Q: The target is a PemK family protein from Natrialbaceae: MASDLERCDVCYGDDPFKGADYSRPWVLISNESQPFQGDQYIALALTTRTWHDGFVRIPDDAWVEGGTPKSSSIVPWSVETIDANDIEFRQGRLETALVDETVATLTEYVS

The starting antibody Fv, numbered sequentially along its heavy (H:) and light (L:) chains, is: VH: QVQLQESGPGLVKPSETLSLTCTVSGYSIFGSSNHNWIRQPFGKGLEWMGYIDEDGDTEFNPSLKNRVTISRDTSKNQFSLKLSSVTAADTAVYYCARGVGQFVFIYWGQGTTVTVSS VL: DIQMTQSPSSLSASVGDRVTITCRASQDIGNKINWYQQKPGKAPKLLIYYKFNSKSGVPSRFSGSGSGTDYTFTISSLQPEDIATYFCQQAISDPGTFGGGTKLEIK

In silico complex, binder last:
């Protein structure tokens, strides 16, 4: 189950900063070239907040599978490494074009 | 381990307000999920009543509008249901449930029976 | 509200049989259908979500299929522990409406 996760999946799992008992959706952005892909993933957080222009909005038709009950955005600077064992549930999958756009935005902040 | 447990009176008089509490453990209700009430009249199907999410936003079943309130007590890791002006048609097993993603109800309480009777 | 018409309402089958339960939605739900198992006296348990995804730990004999408005839940080889009522649920919009249920018994 956990080994079937791949880039563009949206997973429900622990928030590393808030500790145990807190979970939120994360979109996986790492690919097969990442060391330890499958045991851990590089991910960005999803949010329902709309107050920042830098958030990448998720249109309804960008969900290949699943979704969220409220409109959500990806936070392109919320980079975390997520342990596969901290993922509870794969809740959906996003279109590759949206994930690529978000990674391009992240790259602008770090290059 | 994630657990949800309903509590409240099992008997409610007609025209009064049904009030139930769900106590959650093994996670925080501040986490990104929605917390639902779903009921099942005896011998019938399941009816979603509404939810409250991590932001405190609520949505309610339109068929129950104006009678349903859902709230949370973040200091106690609890969320609650109030259903006003009850009748015998509100007799059911009431479940609390944790939803993840878009309306995927992964975790359920054991349910509590509420009877509306004089 | 999106209505979910589930059939049959009850069903008897033998161990090893293939069991099929159907749900028809009143409008296209885009494969956003979930299936739950409810054993007597217990809360529902999620088996299949978004038509064909199995919840972790769910046996492979349980599967979903269909599209548009017509969806099918299948138990490929019925086991004694599968005695339960099964419910479909649309997940495209609130309220998340459920089918009327199918009570499954073993002959």
């Amino acid at each position: 189950m956990a080994s079937d996760l791949e880039r563009c999946d949206v997973c429900y799992g622990d928030d590393p900063f808030k500790g145990a008992d807190y979970s939120r959706p994360w979109v996986l952005i790492s690919n097969e070239s990442q060391p330890f892909q499958g045991d851990q993933y590089i991910a960005l957080a999803l949010t329902t907040r709309t107050w920042h222009d830098g958030f990448v909005r998720i249109p309804d038709d960008a969900w290949v599978e699943g979704g969220t009950p409220k409109s959500s955005s990806i936070v392109p600077w919320s980079v975390e490494t997520i342990d596969a064992n901290d993922i509870e549930f794969r809740q959906g999958r996003l279109e590759t074009a949206l994930v690529d756009e978000t990674v391009a935005t992240l790259t602008e902040y770090v290059s | 381990q994630v657990q949800l447990q309903e509590s409240g009176p099992g008997l409610v008089k007609p025209s009064e307000t049904l009030s139930l509490t769900c106590t959650v453990s093994g996670y925080s209700i501040f986490g990104s999920s929605n917390h639902n009430w779903i009921r099942q009249p005896f011998g019938k199907g399941l009816e979603w009543m509404g939810y409250i999410d991590e932001d405190g936003d609520t949505e309610f079943n339109p068929s129950l509008k104006n009678r349903v309130t859902i709230s949370r007590d973040t200091s106690k890791n609890q969320f609650s249901l109030k259903l006003s002006s009850v009748t015998a048609a509100d007799t059911a097993v009431y479940y609390c449930a944790r939803g993840v993603g878009q309306f995927v109800f992964i975790y359920w309480g054991q349910g509590t029976t509420v009877t509306v009777s004089s | 509200d999106i209505q979910m018409t589930q059939s049959p309402s009850s069903l008897s089958a033998s161990v090893g049989d293939r069991v099929t339960i159907t749900c028809r939605a009143s409008q296209d739900i885009g494969n956003k259908i979930n299936w739950y198992q409810q054993k007597p006296g217990k809360a529902p348990k999620l088996l299949i979500y978004y038509k064909f995804n199995s919840k972790s730990g769910v046996p492979s004999r349980f599967s979903g299929s269909g599209s548009g408005t017509d969806y099918t839940f299948t138990i490929s080889s019925l086991q004694p522990e599968d005695i339960a009522t099964y419910f479909c649920q649309q997940a495209i919009s609130d309220p998340g409406t459920f089918g009327g249920g199918t009570k499954l018994e073993i002959k």

A: All the structures and binding effects here are computed predictions, not measurements.

Q: What happens on swapping L:Asn53 to Val? This CDR-L2 asparagine hydrogen-bonds to the target's Glu65 and Arg90.

A: The swap is strongly disfavored by the calculation, and the variant cannot be placed reliably on the target. An amide can both donate and accept hydrogen bonds, which probably suits these oppositely charged neighbors. Valine's side chain does neither.

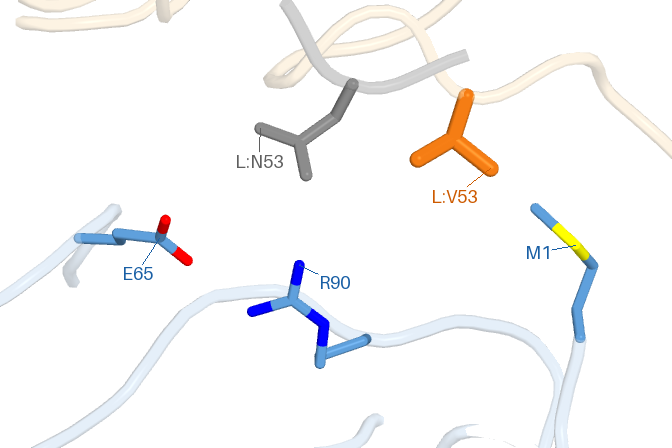
L:Asn53 to Val near target Glu65 and Arg90, with the old side chain gray, the new one orange and target residues blue. Here and below, any dashes link polar atoms that lie close in one sampled model; a bond that most other predictions lack is treated as absent in the text.

Q: H:Val100, in CDR-H3, rests against target Tyr12 and Phe89. How does H:Val100 to Leu fare?

A: The calculation strongly disfavors it and finds no dependable binding arrangement. Leucine is still hydrophobic, but it is longer and branches farther out, so it may not fit beside the two rings.

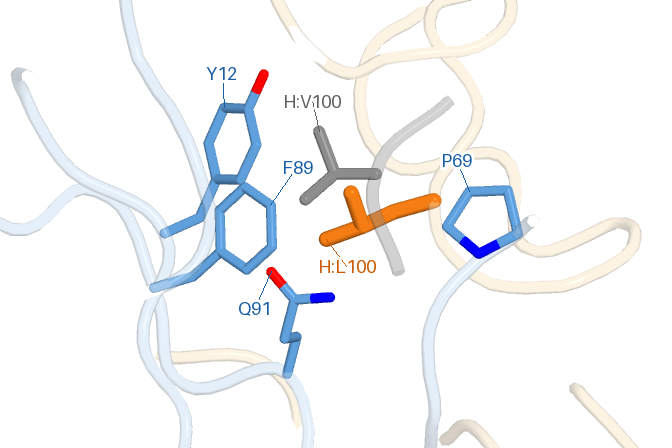
H:Val100 to Leu with target Tyr12, Pro69, Phe89 and Gln91.

Q: Suppose L:Phe52 to Asn accompanies L:Asn53 to Val. The phenylalanine only grazes target Glu65, while the asparagine bonds to Glu65 and Arg90.

A: The pair is disfavored, so the starting design remains the current lead. L:Asn52 has no lasting target contact, L:Val53 merely brushes Glu65 and Arg90, and L:Tyr50 gains a hydrogen bond to the backbone of target Gln91. Losing the bonds at L:53 is the likely cost, and the new bond may partly offset it.

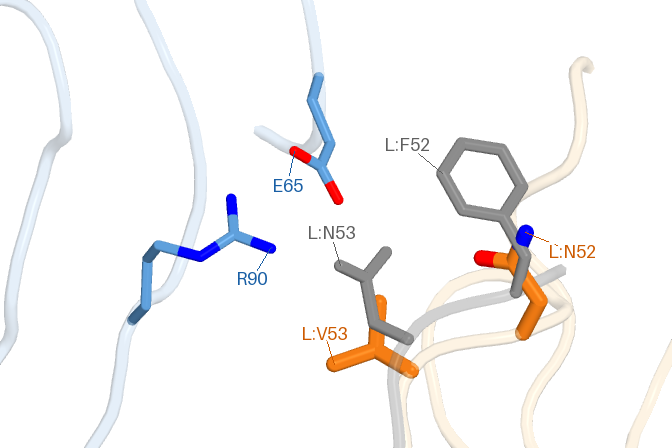
L:Asn53 to Val and L:Phe52 to Asn with target Glu65 and Arg90.

Q: What about H:Asn34 to Leu, in CDR-H1, where the asparagine hardly reaches target Pro69?

A: This one is favored by the calculation and becomes the current lead. Leucine settles against Pro69, whose nonpolar ring is probably better matched by a hydrocarbon than by an amide. The gain comes even though H:Asp55 loses its hydrogen bond to target Thr48.

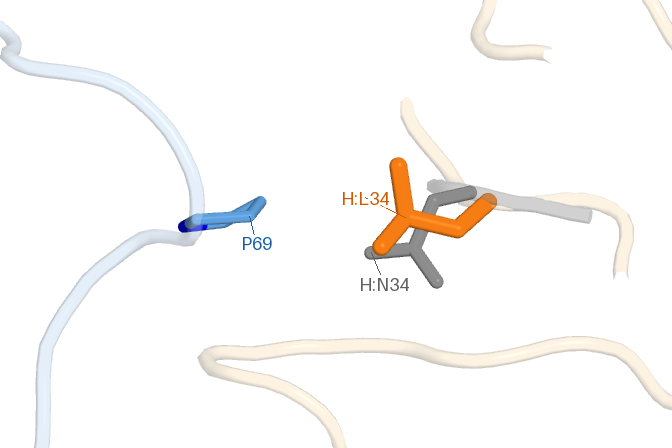
H:Asn34 to Leu beside target Pro69.

Q: Take H:Phe30 to Thr with H:Ser32 to Thr, both in CDR-H1. In the current lead, the phenylalanine has no stable contact. The serine lies against target Arg24 and forms hydrogen bonds involving backbone with Tyr12 and Ser23.

A: The calculation favors this variant, and both swaps carry forward. H:Thr30 lightly touches target Tyr22. H:Thr32 keeps the Tyr12 bond and the Arg24 contact and adds Pro25, although the Ser23 bond drops out and H:Val104 leaves target Phe89. Threonine's extra methyl may help at Pro25, but neither swap can be credited separately.

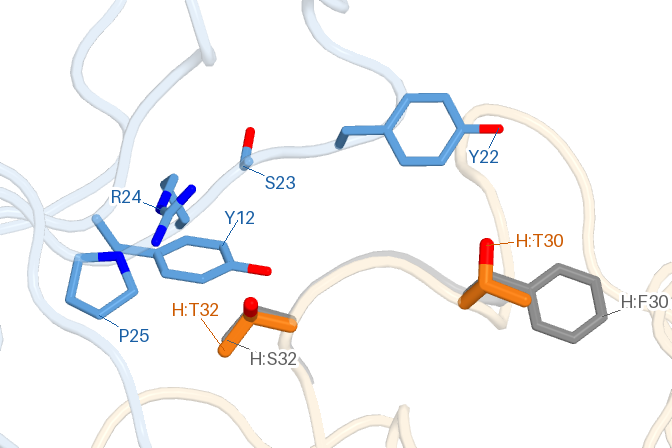
H:Ser32 to Thr and H:Phe30 to Thr with target Tyr12, Tyr22, Ser23, Arg24 and Pro25.

Q: On this background, L:Asn53 still bonds to target Glu65 and Arg90. What does L:Asn53 to Val do here?

A: Again it is heavily disfavored, with no trustworthy model of the complex. The heavy-chain changes apparently do not remove the need for this polar link.

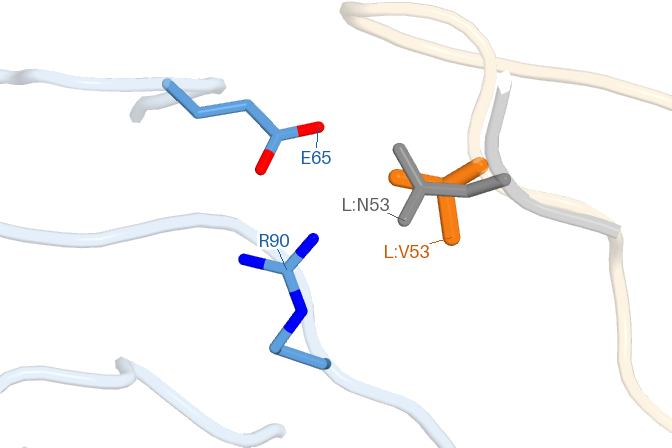
L:Asn53 to Val, laid onto the earlier design's pose, with target Glu65 and Arg90.

Q: Nearby in CDR-L2, L:Tyr50 lies against target Glu65, Gly66 and Gln91. How does L:Tyr50 to Val compare?

A: It is disfavored by a wide margin, and its position on the target becomes uncertain. A flat ring can cover the exposed backbone around a glycine, and valine is probably too short to span the same surface.

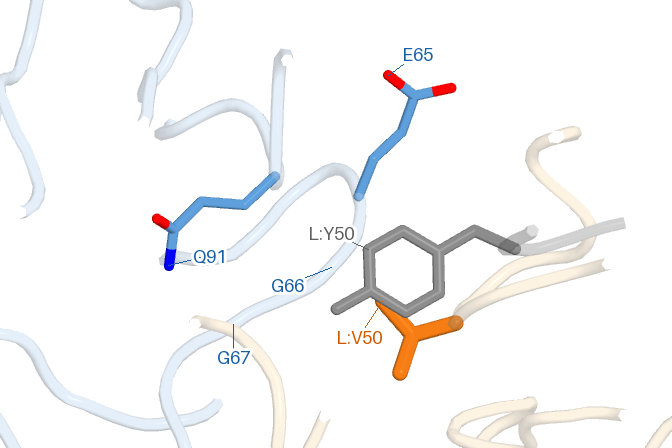
L:Tyr50 to Val with target Glu65, Gly66, Gly67 and Gln91.

Q: L:Pro95, in CDR-L3, makes no consistent contact with the target. What follows from L:Pro95 to Leu?

A: The calculation is essentially indifferent, and the current lead stays. Leucine makes no consistent contact either, which probably explains the lack of effect.

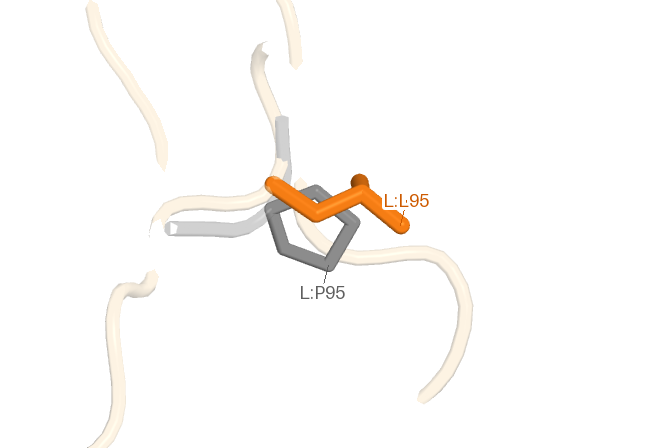
L:Pro95 to Leu, with no target residue close enough to be drawn.

Q: And H:Glu59 to Asn in CDR-H2, together with L:Ile92 to Tyr in CDR-L3? Neither original residue holds a contact with the target.

A: The variant is neither favored nor disfavored, and it is not kept. Both new side chains also stay clear, so removing a charge and adding a ring seem to matter little at these positions.

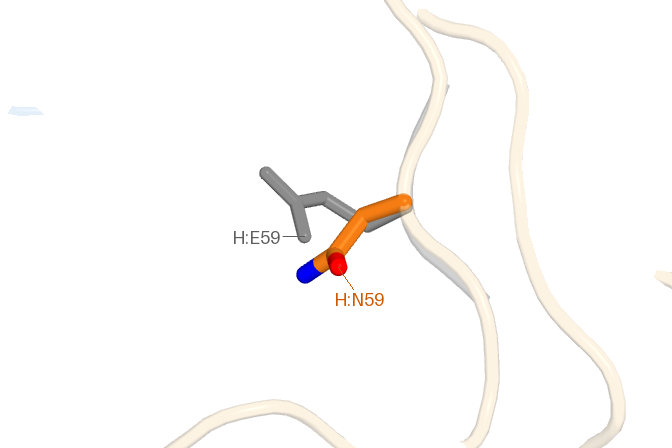
H:Glu59 to Asn, with no target residue near enough to be drawn.

Q: H:Val100 still sits against target Tyr12 and Phe89. What is the result of H:Val100 to Ile?

A: The calculation strongly disfavors it, yielding no reliable complex. Isoleucine keeps valine's branching and adds just one carbon. Taken with the leucine result, this suggests a snug site with very little spare room.

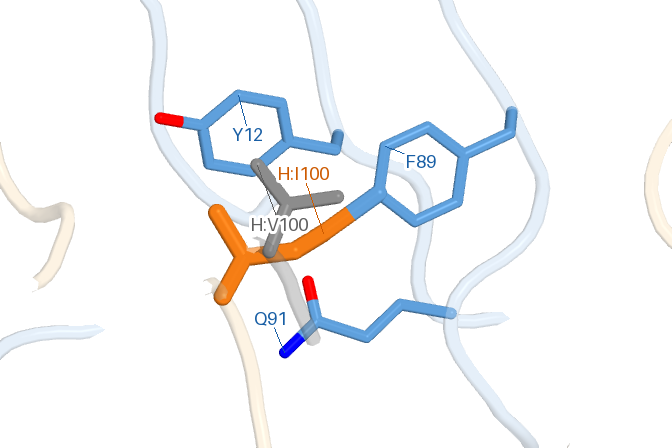
H:Val100 to Ile with target Tyr12, Phe89 and Gln91.

Q: What of H:Thr32 to Lys? The threonine contacts target Arg24 and Pro25 and has a backbone hydrogen bond with Tyr12.

A: It is strongly disfavored by the calculation. Yet lysine keeps those contacts, the backbone bond to target Ser23 returns, and H:Val104 meets Phe89 again, so the contacts do not explain the result. One possibility is that a long, positively charged side chain is costly beside Arg24.

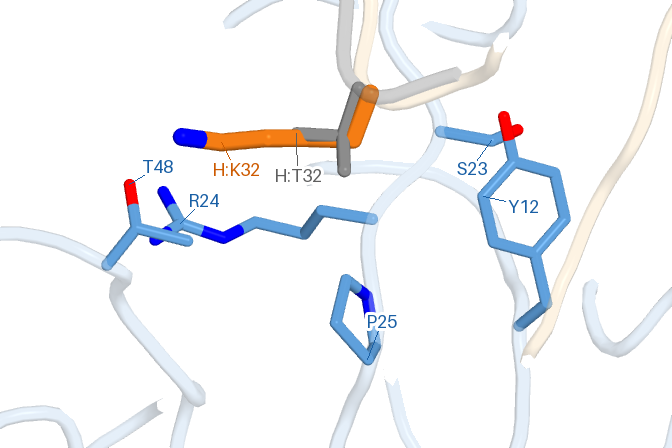
H:Thr32 to Lys with target Tyr12, Ser23, Arg24, Pro25 and Thr48.

Q: Consider two CDR-H3 swaps, H:Val100 to Ser and H:Tyr107 to Asn. The valine meets target Tyr12 and Phe89, and the tyrosine hydrogen-bonds to Glu88.

A: Together they are heavily disfavored, and no credible placement emerges. Serine offers the rings little nonpolar surface, and asparagine may be too short to reach Glu88. Either or both could be responsible.

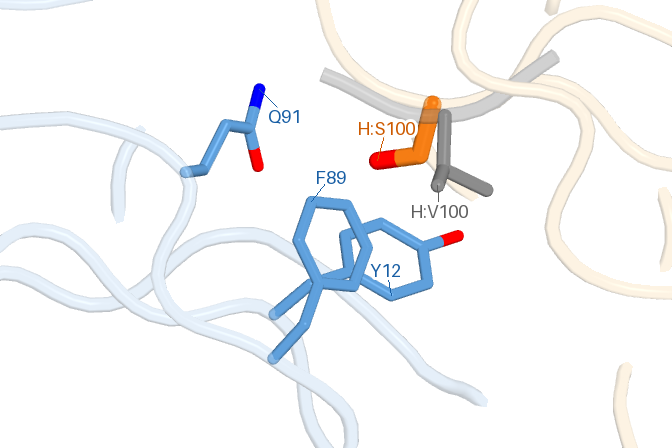
H:Val100 to Ser with target Tyr12, Phe89 and Gln91.

Q: How about H:Asp57 to Trp with H:Val100 to Leu? The CDR-H2 aspartate only skims target Lys70, and the valine is against Tyr12 and Phe89.

A: The calculation disfavors the combination by a large margin and cannot settle on a binding arrangement. The leucine was already costly alone and may be enough to account for this, so little can be inferred about the tryptophan.

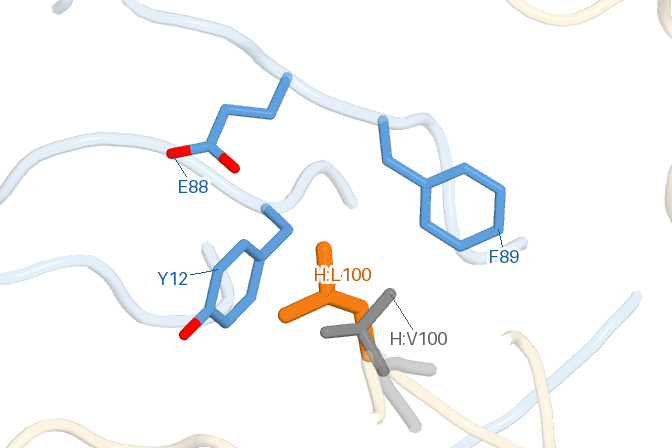
H:Val100 to Leu with target Tyr12, Glu88 and Phe89.

Q: Another variant pairs H:Asp55 to Ser with L:Tyr49 to Leu. The CDR-H2 aspartate lightly touches target Thr48 and Lys70. The tyrosine, a framework residue, leans on Phe89 and hydrogen-bonds to the backbone of Arg90.

A: This is strongly disfavored, with the complex left poorly defined. Leucine has neither the ring nor the hydroxyl behind tyrosine's contacts, and serine removes a negative charge near Lys70. The two effects cannot be separated.

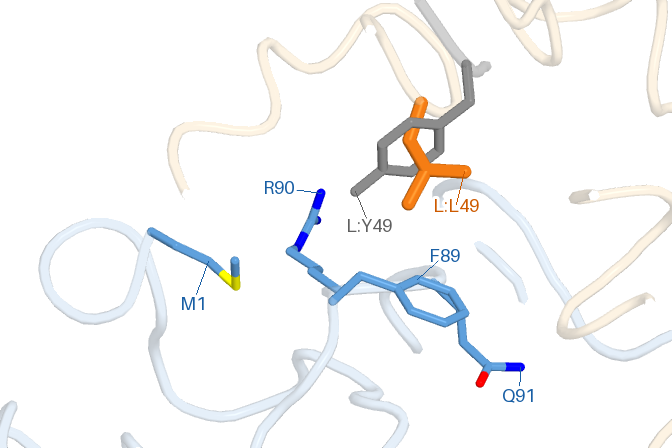
L:Tyr49 to Leu with target Phe89, Arg90 and Gln91.

Q: H:Asp53, also in CDR-H2, forms a salt bridge with target Lys70. Where does H:Asp53 to Pro leave the design?

A: Far behind the current lead: the calculation disfavors it and gives no dependable placement. Proline removes the charge and restricts the backbone, so the cause could be the lost salt bridge, a distorted loop or both.

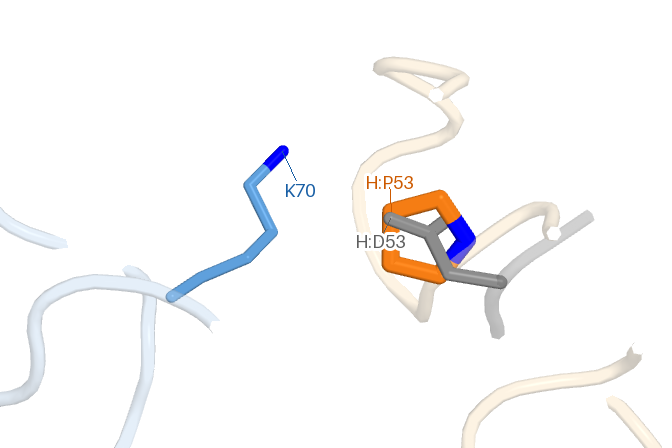
H:Asp53 to Pro beside target Lys70.

Q: What happens with H:Ile106 to Met and L:Phe52 to Asn? The CDR-H3 isoleucine rests on target Phe89, and the phenylalanine just brushes Glu65.

A: The pair is favored by the calculation and becomes the current lead. H:Met106 stays on Phe89 and L:Asn52 still only brushes Glu65, so the contacts show no clear cause. Flexible methionine may fit the ring better, or asparagine may suit an exposed position, but neither is tested alone.

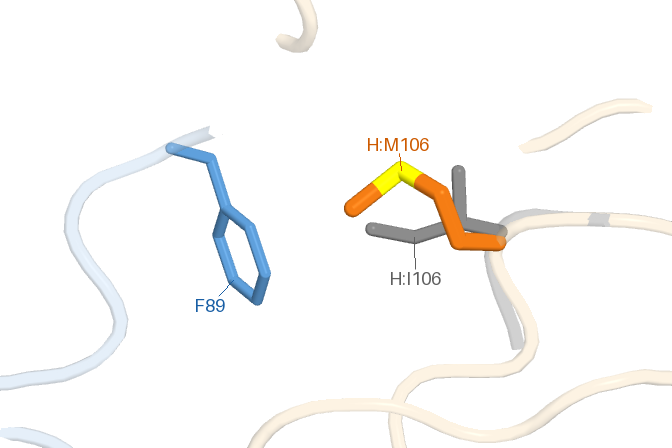
H:Ile106 to Met beside target Phe89.

Q: And H:Gly101 to Leu with L:Tyr49 to Leu? The CDR-H3 glycine makes glancing contact with target Gly67, Pro69, Phe89 and Gln91. The tyrosine still meets Phe89 and bonds to the Arg90 backbone.

A: The calculation strongly disfavors this variant, which has no reliable position on the target. A glycine so closely surrounded may leave no room for a side chain. However, both variants containing L:Leu49 fare badly, so the loss of tyrosine could also explain it.

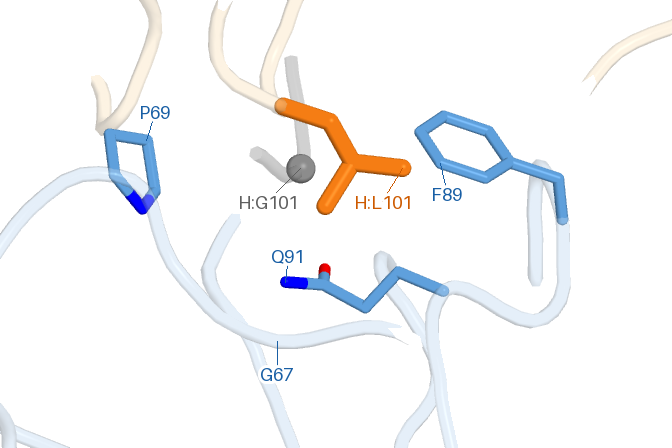
H:Gly101 to Leu with target Gly67, Pro69, Phe89 and Gln91.

Q: Which design is best overall?

A: The one carrying H:Phe30 to Thr, H:Ser32 to Thr, H:Asn34 to Leu, H:Ile106 to Met and L:Phe52 to Asn. The calculation strongly favors it over the start and models its interface with confidence.

Its sequence is: VH: QVQLQESGPGLVKPSETLSLTCTVSGYSITGTSLHNWIRQPFGKGLEWMGYIDEDGDTEFNPSLKNRVTISRDTSKNQFSLKLSSVTAADTAVYYCARGVGQFVFMYWGQGTTVTVSS VL: DIQMTQSPSSLSASVGDRVTITCRASQDIGNKINWYQQKPGKAPKLLIYYKNNSKSGVPSRFSGSGSGTDYTFTISSLQPEDIATYFCQQAISDPGTFGGGTKLEIK

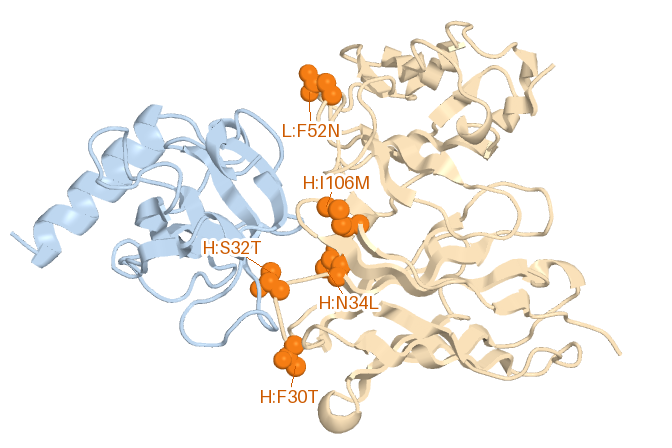
The final complex, with the target pale blue, the binder pale orange and side chains that differ from the start as orange spheres.

Q: What does this target want from a binder?

A: The predictions favor closely fitted nonpolar side chains on its rings: H:Val100 against Tyr12 and Phe89, and H:Leu34 on Pro69. H:Phe103 on Pro69, H:Met106 on Phe89 and the small H:Thr32 by Arg24 and Pro25 extend that coverage, though their individual benefit is less certain.

Around these, they favor matched polar partners, notably the L:Asn53 amide for Glu65 and Arg90 and the H:Asp53 carboxylate for Lys70, which H:Asp55 also pairs with in the best design. The L:Tyr50 ring covers Gly66 and Gln91. L:Tyr49, H:Tyr107 and H:Gly101 look worth keeping, although they are only changed in pairs. The modeled interface also includes backbone hydrogen bonds from H:Ser28 to Asp21 and from H:Gln102 to Gly67, both untested.

The predictions argue against enlarging H:Val100, putting lysine at H:32 or proline at H:53, and placing valine at L:50 or L:53. The swaps at H:59, L:92 and L:95, which have no steady hold on the target, leave predicted binding about the same.